The binder covers an exposed strand of its target, a DUF3168 domain-containing protein, along with side chains from the neighbouring strand and nearby loops. Every structure and outcome here is computed, and none rests on a binding measurement.

Target sequence: MIRLEVIKNALLGISSNVYHYAAPPNQTPPYIVWGEDGAHDFVAGNKHMEQAYQGTLDLYTTQENDPLMTSIPNALNDTEVAWYLNSVQYEEDTKLIHYEWVFEV

Starting minibinder, 76 residues: MAEVLENRVTFDSDERVFRVRLEVRRGGRVETLEFTLDADDPRIKSGIQLMQAVFERAEELLGEDVRRKPKLKVSR

Computed backbone of the complex, before any changes:
């Protein structure tokens, strides 16, 4: 709970268009959507030895080399939130470039 | 053809490399690939180019074409 708020606050520090779960209709890029995906195991095997919230952070932008591409992971590093980049795709339907990070708190 | 089930890319600033871990399915089995890419490679200037380099390297290591499952969600 408090750790998810850390992520929200970190993102608001670098962008005003930050939304939990879904952006409003017709939101102009760039914008950021984040949300938790539930508990995730970090320990090998069949045990839930440690629960951490795993979530996704999505950047939608029209700029191929948007500065948020680096600002977002830097903000997560400053909060000691683990992350990895999962995908970067051009979405033909919306004509937006979509970055997806996975984070763990 | 190998199908990427999971793709994790991080940046190691000390060694100046992207560290990549992939889980791929081929022949009904799941395999893990781990490798690095030079972060100073002049061909990698954007996130799209980074993902292209990731999949190209995976194809070299596996000896077959690699694809990512299309995303079915448009946005969150």
């Amino acid at each position: 709970m408090i750790r998810l708020e850390v992520i929200k606050n970190a993102l608001l520090g670098i962008s005003s268009n930050v939304y939990h779960y879904a952006a409003p209709p017709n939101q102009t890029p760039p914008y950021i959507v984040w949300g938790e995906d539930g508990a995730h195991d970090f320990v090998a095997g069949n045990k839930h030895m440690e629960q951490a919230y795993q979530g996704t952070l999505d950047l939608y932008t029209t700029q191929e080399n948007d500065p948020l591409m680096t600002s977002i992971p830097n903000a997560l590093n400053d909060t000691e939130v683990a992350w990895y980049l999962n995908s970067v795709q051009y979405e033909e339907d919306t004509k937006l470039i979509h970055y997806e990070w996975v984070f763990e708190v | 053809m190998a199908e990427v089930l999971e793709n994790r890319v991080t940046f190691d600033s000390d060694e100046r490399v992207f560290r990549v871990r992939l889980e791929v399915r081929r022949g009904g089995r799941v395999e893990t690939l781990e490798f690095t890419l030079d972060a100073d490679d002049p061909r990698i200037k954007s996130g799209i180019q980074l993902m292209q380099a990731v999949f190209e390297r995976a194809e070299e290591l596996l000896g077959e074409d690699v694809r990512r499952k299309p995303k079915l969600k448009v946005s969150r």

The binder's first strand pairs with the target through a backbone hydrogen bond from V9 to target L85, while I48 and M51 on its first helix lie against target V88. Each round mutates the incumbent, the best binder so far.

Round 1 is L50I, at a helix position that grazes target L85. Predicted binding improves, and L50I is kept. I50 makes no lasting target contact, and binder E6 loses its hydrogen bond to target Y84, so the contacts do not explain the gain.

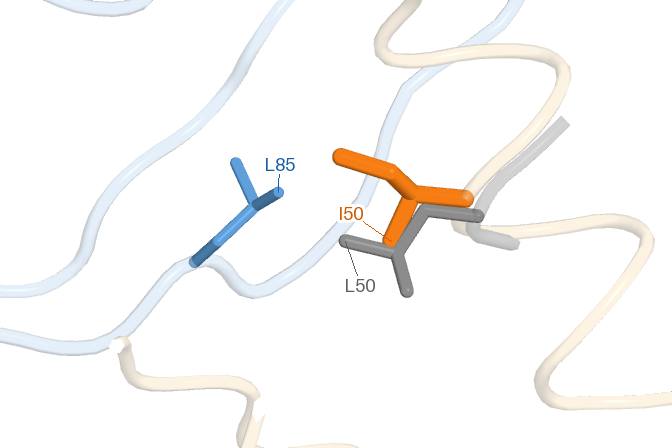
L50I beside target L85, with the old side chain gray, the new one orange and target residues blue. Here and below, any dashes link polar atoms that lie close in one sampled model; the discussion ignores those that don't recur across predictions.

Round 2 is R8G+K45P+R76K. R8 rests on target Y84; in the loops, K45 brushes target N65 and M69, and R76 skims the patch around target A23. Association is strongly disfavored in the model relative to the incumbent, and no reliable pose emerges. Glycine may weaken the strand and proline may strain the loop, but their effects cannot be separated.

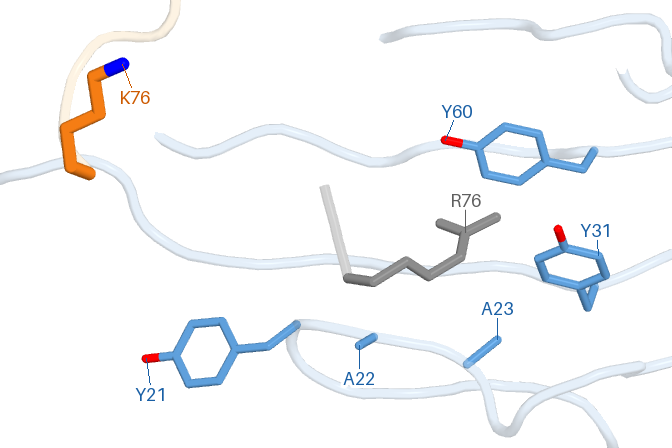
R76K overlaid on the earlier pose, near target Y21, A22, A23, Y31 and Y60.

Round 3, S46Q, lengthens a loop residue that sits against target E64. With this mutation, the binder is expected to fall far short of the incumbent. It cannot be placed with confidence, perhaps because glutamine is too long for this spot just before the helix.

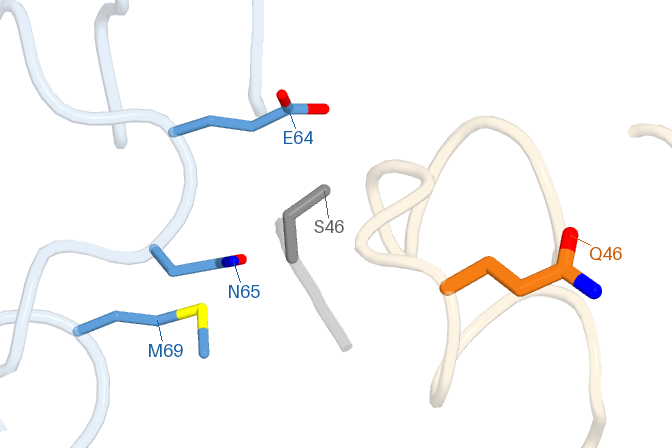
S46Q overlaid on the earlier pose, with target E64, N65 and M69.

Round 4, E6D, shortens a strand residue that now only brushes target Y84. The variant is predicted to bind more loosely. D6 has no persistent contact, and since the charge is unchanged, shorter reach or aspartate's poorer fit to strands may be responsible.

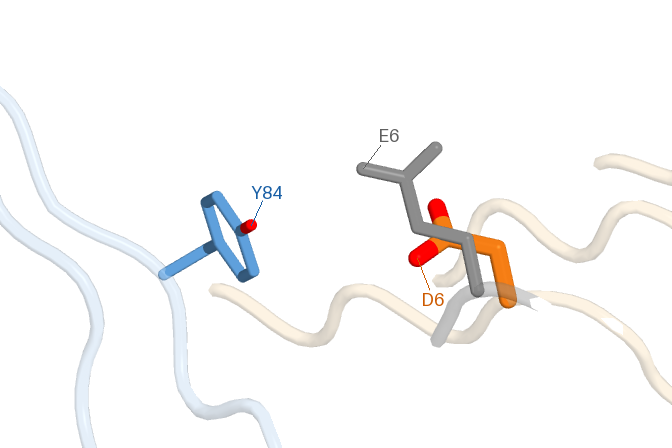
E6D beside target Y84.

Round 5 is I48L, where the helix meets target V88, Q89 and I97. Computed binding improves greatly, and I48L joins the incumbent. Leucine touches the same residues, so the gain probably comes from shape: moving the branch one carbon outward may fit this largely nonpolar patch better, and leucine also suits a helix.

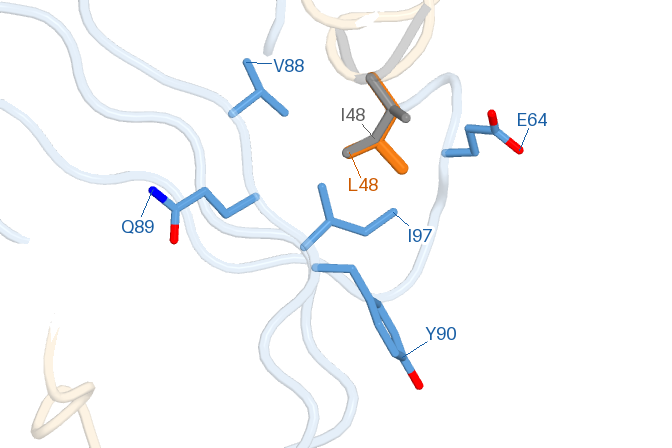
I48L among target E64, V88, Q89, Y90 and I97.

Round 6, L48N, replaces that leucine against target V88, Q89 and I97 with an amide. Predicted association is much less favorable than the incumbent's, with no dependable pose. Asparagine branches like leucine but is polar, which suggests the patch needs hydrophobicity as well as shape.

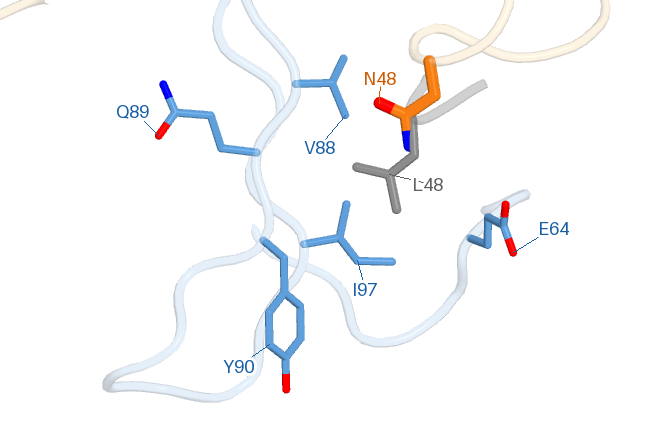
L48N with target E64, V88, Q89, Y90 and I97.

Round 7, K73E, reverses the charge of a loop residue lying against target E91. The binder is expected to underperform the incumbent. E73 still touches target E91 and gains a hydrogen bond to target H98, but repulsion between the carboxylates probably outweighs it. Binder R68 also loses its hydrogen bonds to target N86.

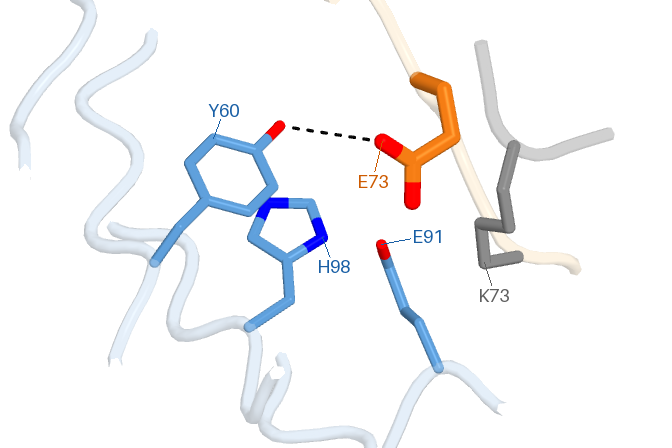
K73E near target Y60, E91 and H98, with the old binder overlaid on the new pose.

Round 8, T10V, swaps a hydroxyl for a methyl on a strand residue resting on target Y84. The modelled grip loosens. V10 touches both target W83 and Y84, so the contacts offer no clear reason; the hydroxyl may simply suit this site better.

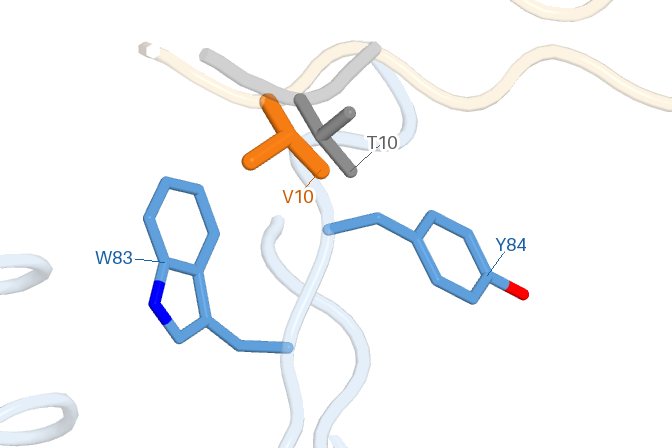
T10V beside target W83 and Y84.

Round 9 is S46A, at a serine that in this incumbent both touches and hydrogen-bonds to target E64. Predicted binding deteriorates sharply, leaving the pose uncertain. Taken with S46Q, this suggests the position needs a side chain that is both small and polar.

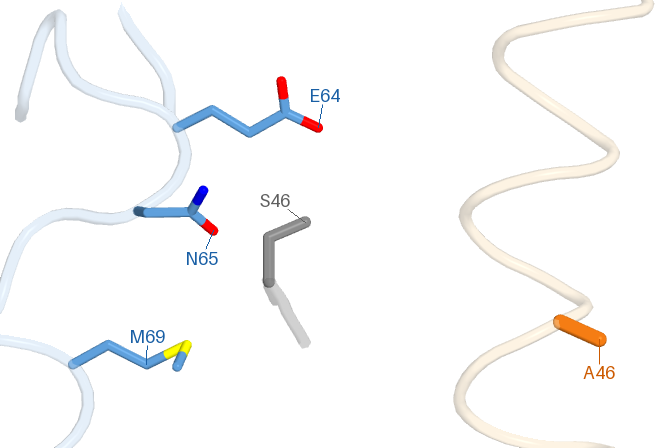
S46A overlaid on the earlier pose, with target E64, N65 and M69.

Round 10 is N7D+M51L+R68M. N7 and R68 both hydrogen-bond to target N86, while M51 lies across target L85, S87 and V88. The calculation heavily disfavors this association relative to the incumbent and finds no convincing pose. Losing hydrogen-bond donors at 7 and 68 could account for that, as could putting a branched residue at 51.

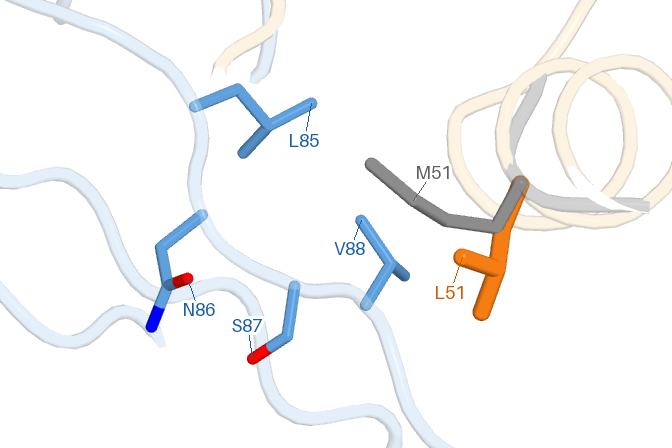
M51L overlaid on the earlier pose, against target L85, N86, S87 and V88.

Round 11, E6I, makes the light contact with target Y84 hydrophobic. Carrying it, the binder is expected to trail the incumbent badly. No trustworthy pose results, and so faint a contact does not explain so large a loss.

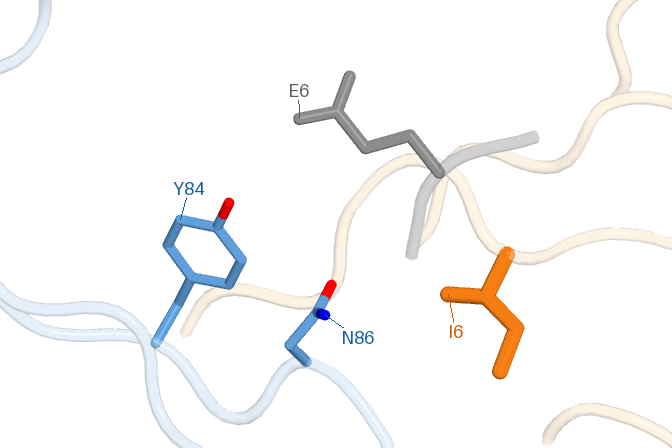
E6I near target Y84 and N86.

Round 12 is E6D+S46T+Q49E. E6 grazes target Y84, S46 hydrogen-bonds to target E64, and Q49 on the helix has no regular target partner. The variant is predicted to bind more tightly, and all three mutations are carried forward. D6 still grazes target Y84, E49 stays uninvolved, and T46 sits against target E64 and N65, without serine's hydrogen bond. Threonine is a plausible contributor, especially as E6D alone was unfavorable earlier, but nothing isolates it.

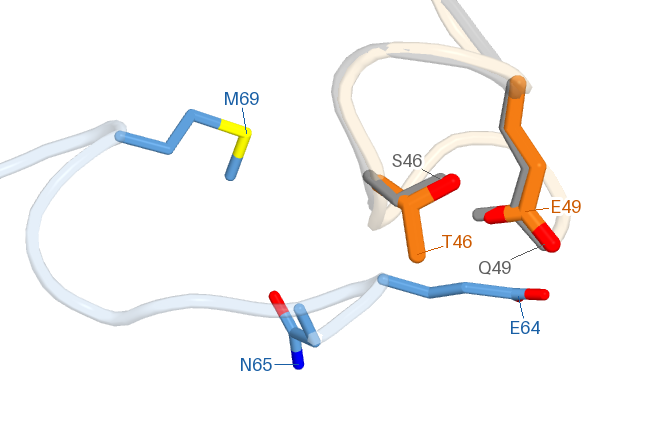
S46T+Q49E with target E64, N65 and M69.

Round 13 is N7E+F11Q+R76Y. N7 hydrogen-bonds to the backbone of target N86, F11 further along the strand brushes target W83, and R76 now pairs backbone to backbone with target A23. Computed binding deteriorates greatly. All three new residues make only glancing contacts, and both hydrogen bonds disappear. Binder M51 also leaves target L85 and S87, and binder R68 releases the backbone of target N86, suggesting a wider loosening along the strand.

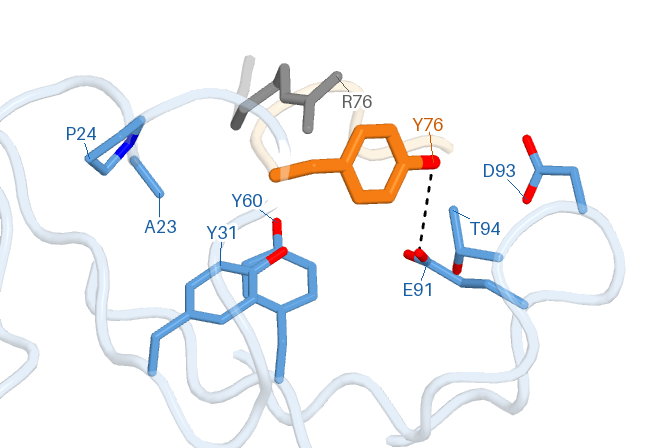
R76Y among target A23, P24, Y31, Y60, E91, D93 and T94.

Round 14, N7K+F11S+R76L, changes the same partners of target N86, W83 and A23. The predicted association is strongly disfavored against the incumbent. With no reliable pose to inspect, loss of the short asparagine at 7 is only one candidate cause.

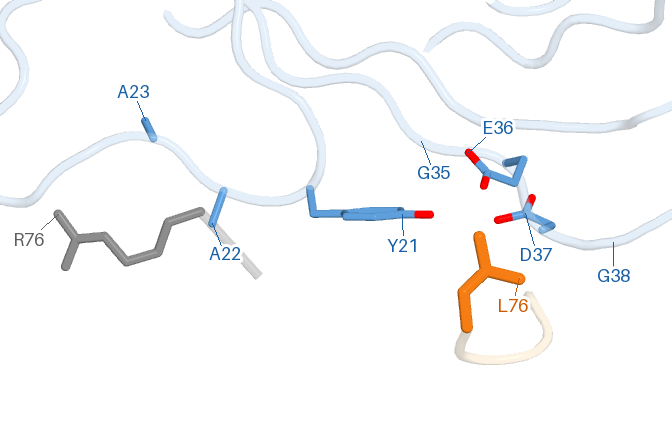
R76L overlaid on the earlier pose, near target Y21 to A23 and G35 to G38.

Round 15 is N7D+K45N+G47H. N7 bonds to target N86, K45 skims target N65 and M69, and the backbone of G47, at the start of the helix, hydrogen-bonds to target Y99. This binder is expected to do far worse than the incumbent, and its placement is unresolved. Histidine may crowd the close approach that glycine allows, although N7D also featured in the loss in round 10.

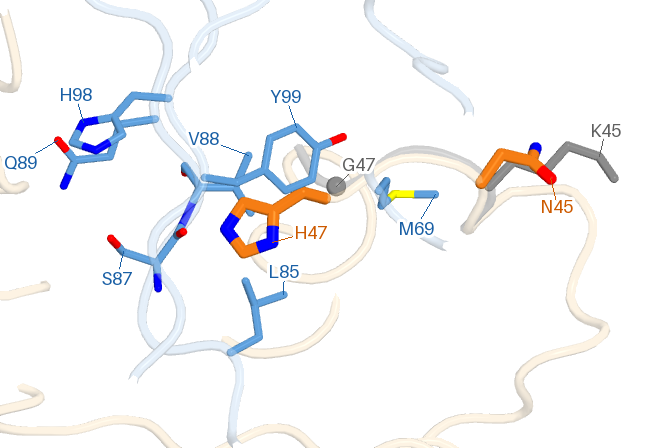
K45N+G47H overlaid on the earlier pose, with target residues including M69, V88 and Y99.

Round 16 is L48Y+S75V+R76L. L48 lies on target V88, Q89 and I97, S75 in the tail lightly touches target Y21 and Y60, and R76 bonds to target A23. The variant is modelled as binding much more loosely, without a credible pose. Tyrosine may be too bulky at 48, though the tail mutations could contribute.

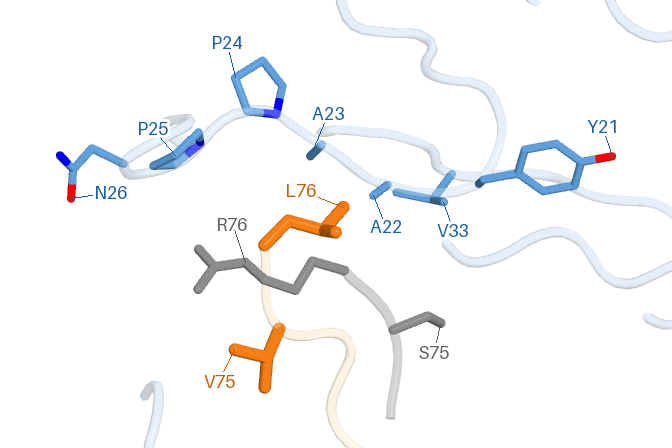
S75V+R76L overlaid on the earlier pose, near target Y21 to N26 and V33.

Round 17 is N7S+F11I+S75N, at the bond to target N86 and the light contacts with target W83, Y21 and Y60. Predicted binding deteriorates. S7 keeps the hydrogen bond, I11 settles onto target W83, and N75 grazes only target Y21. However, binder M51 loses target L85 and S87, and binder R68 loses the backbone of target N86, which may outweigh the added packing.

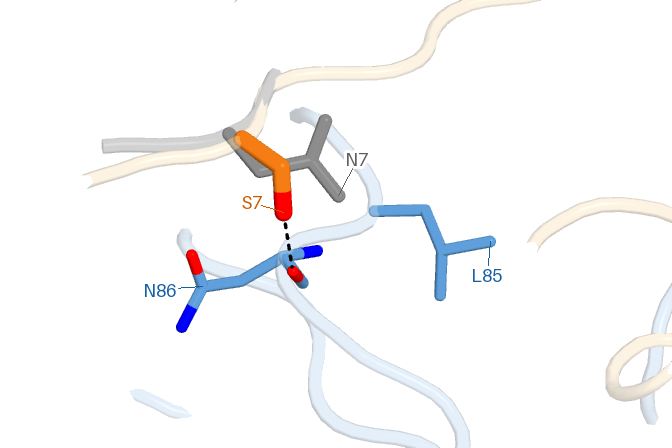
N7S beside target L85 and N86.

The best design is the incumbent from round 12, E6D+S46T+I48L+Q49E+L50I. It is predicted to bind far better than the start, with a confidently modelled interface.

Final sequence: MAEVLDNRVTFDSDERVFRVRLEVRRGGRVETLEFTLDADDPRIKTGLEIMQAVFERAEELLGEDVRRKPKLKVSR

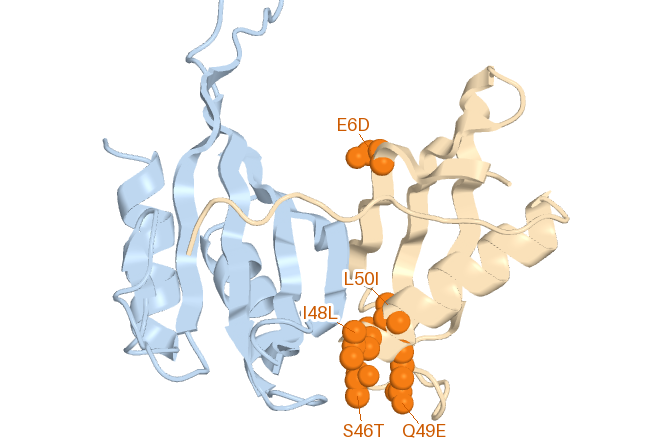
The final complex, with the target pale blue, the binder pale orange and side chains that differ from the start as orange spheres.

The predictions favor a binder that pairs a strand with the target and sets a hydrophobic helix face beside it. On the strand, V9 bonds to the backbone of target L85 and N7 to that of target N86, with support from the loop residue R68, while R8 and T10 cover target Y84. On the helix, the clearest preference is leucine at 48, against target V88, Q89 and I97. M51 and G47 look worth keeping, although they, like N7 and R68, were changed only in combinations. Position 46 appears to need a small hydroxyl-bearing side chain beside target E64. In the tail, K71 and K73 form salt bridges with target E100 and D93, and the backbone of R76 meets target A23.

The predictions argue against asparagine or isoleucine at 48, alanine or glutamine at 46, hydrophobic replacements at 6 and 10, and a negative charge at 73. They also disfavor the variants that gain a peripheral contact while giving up hydrogen bonds to target N86.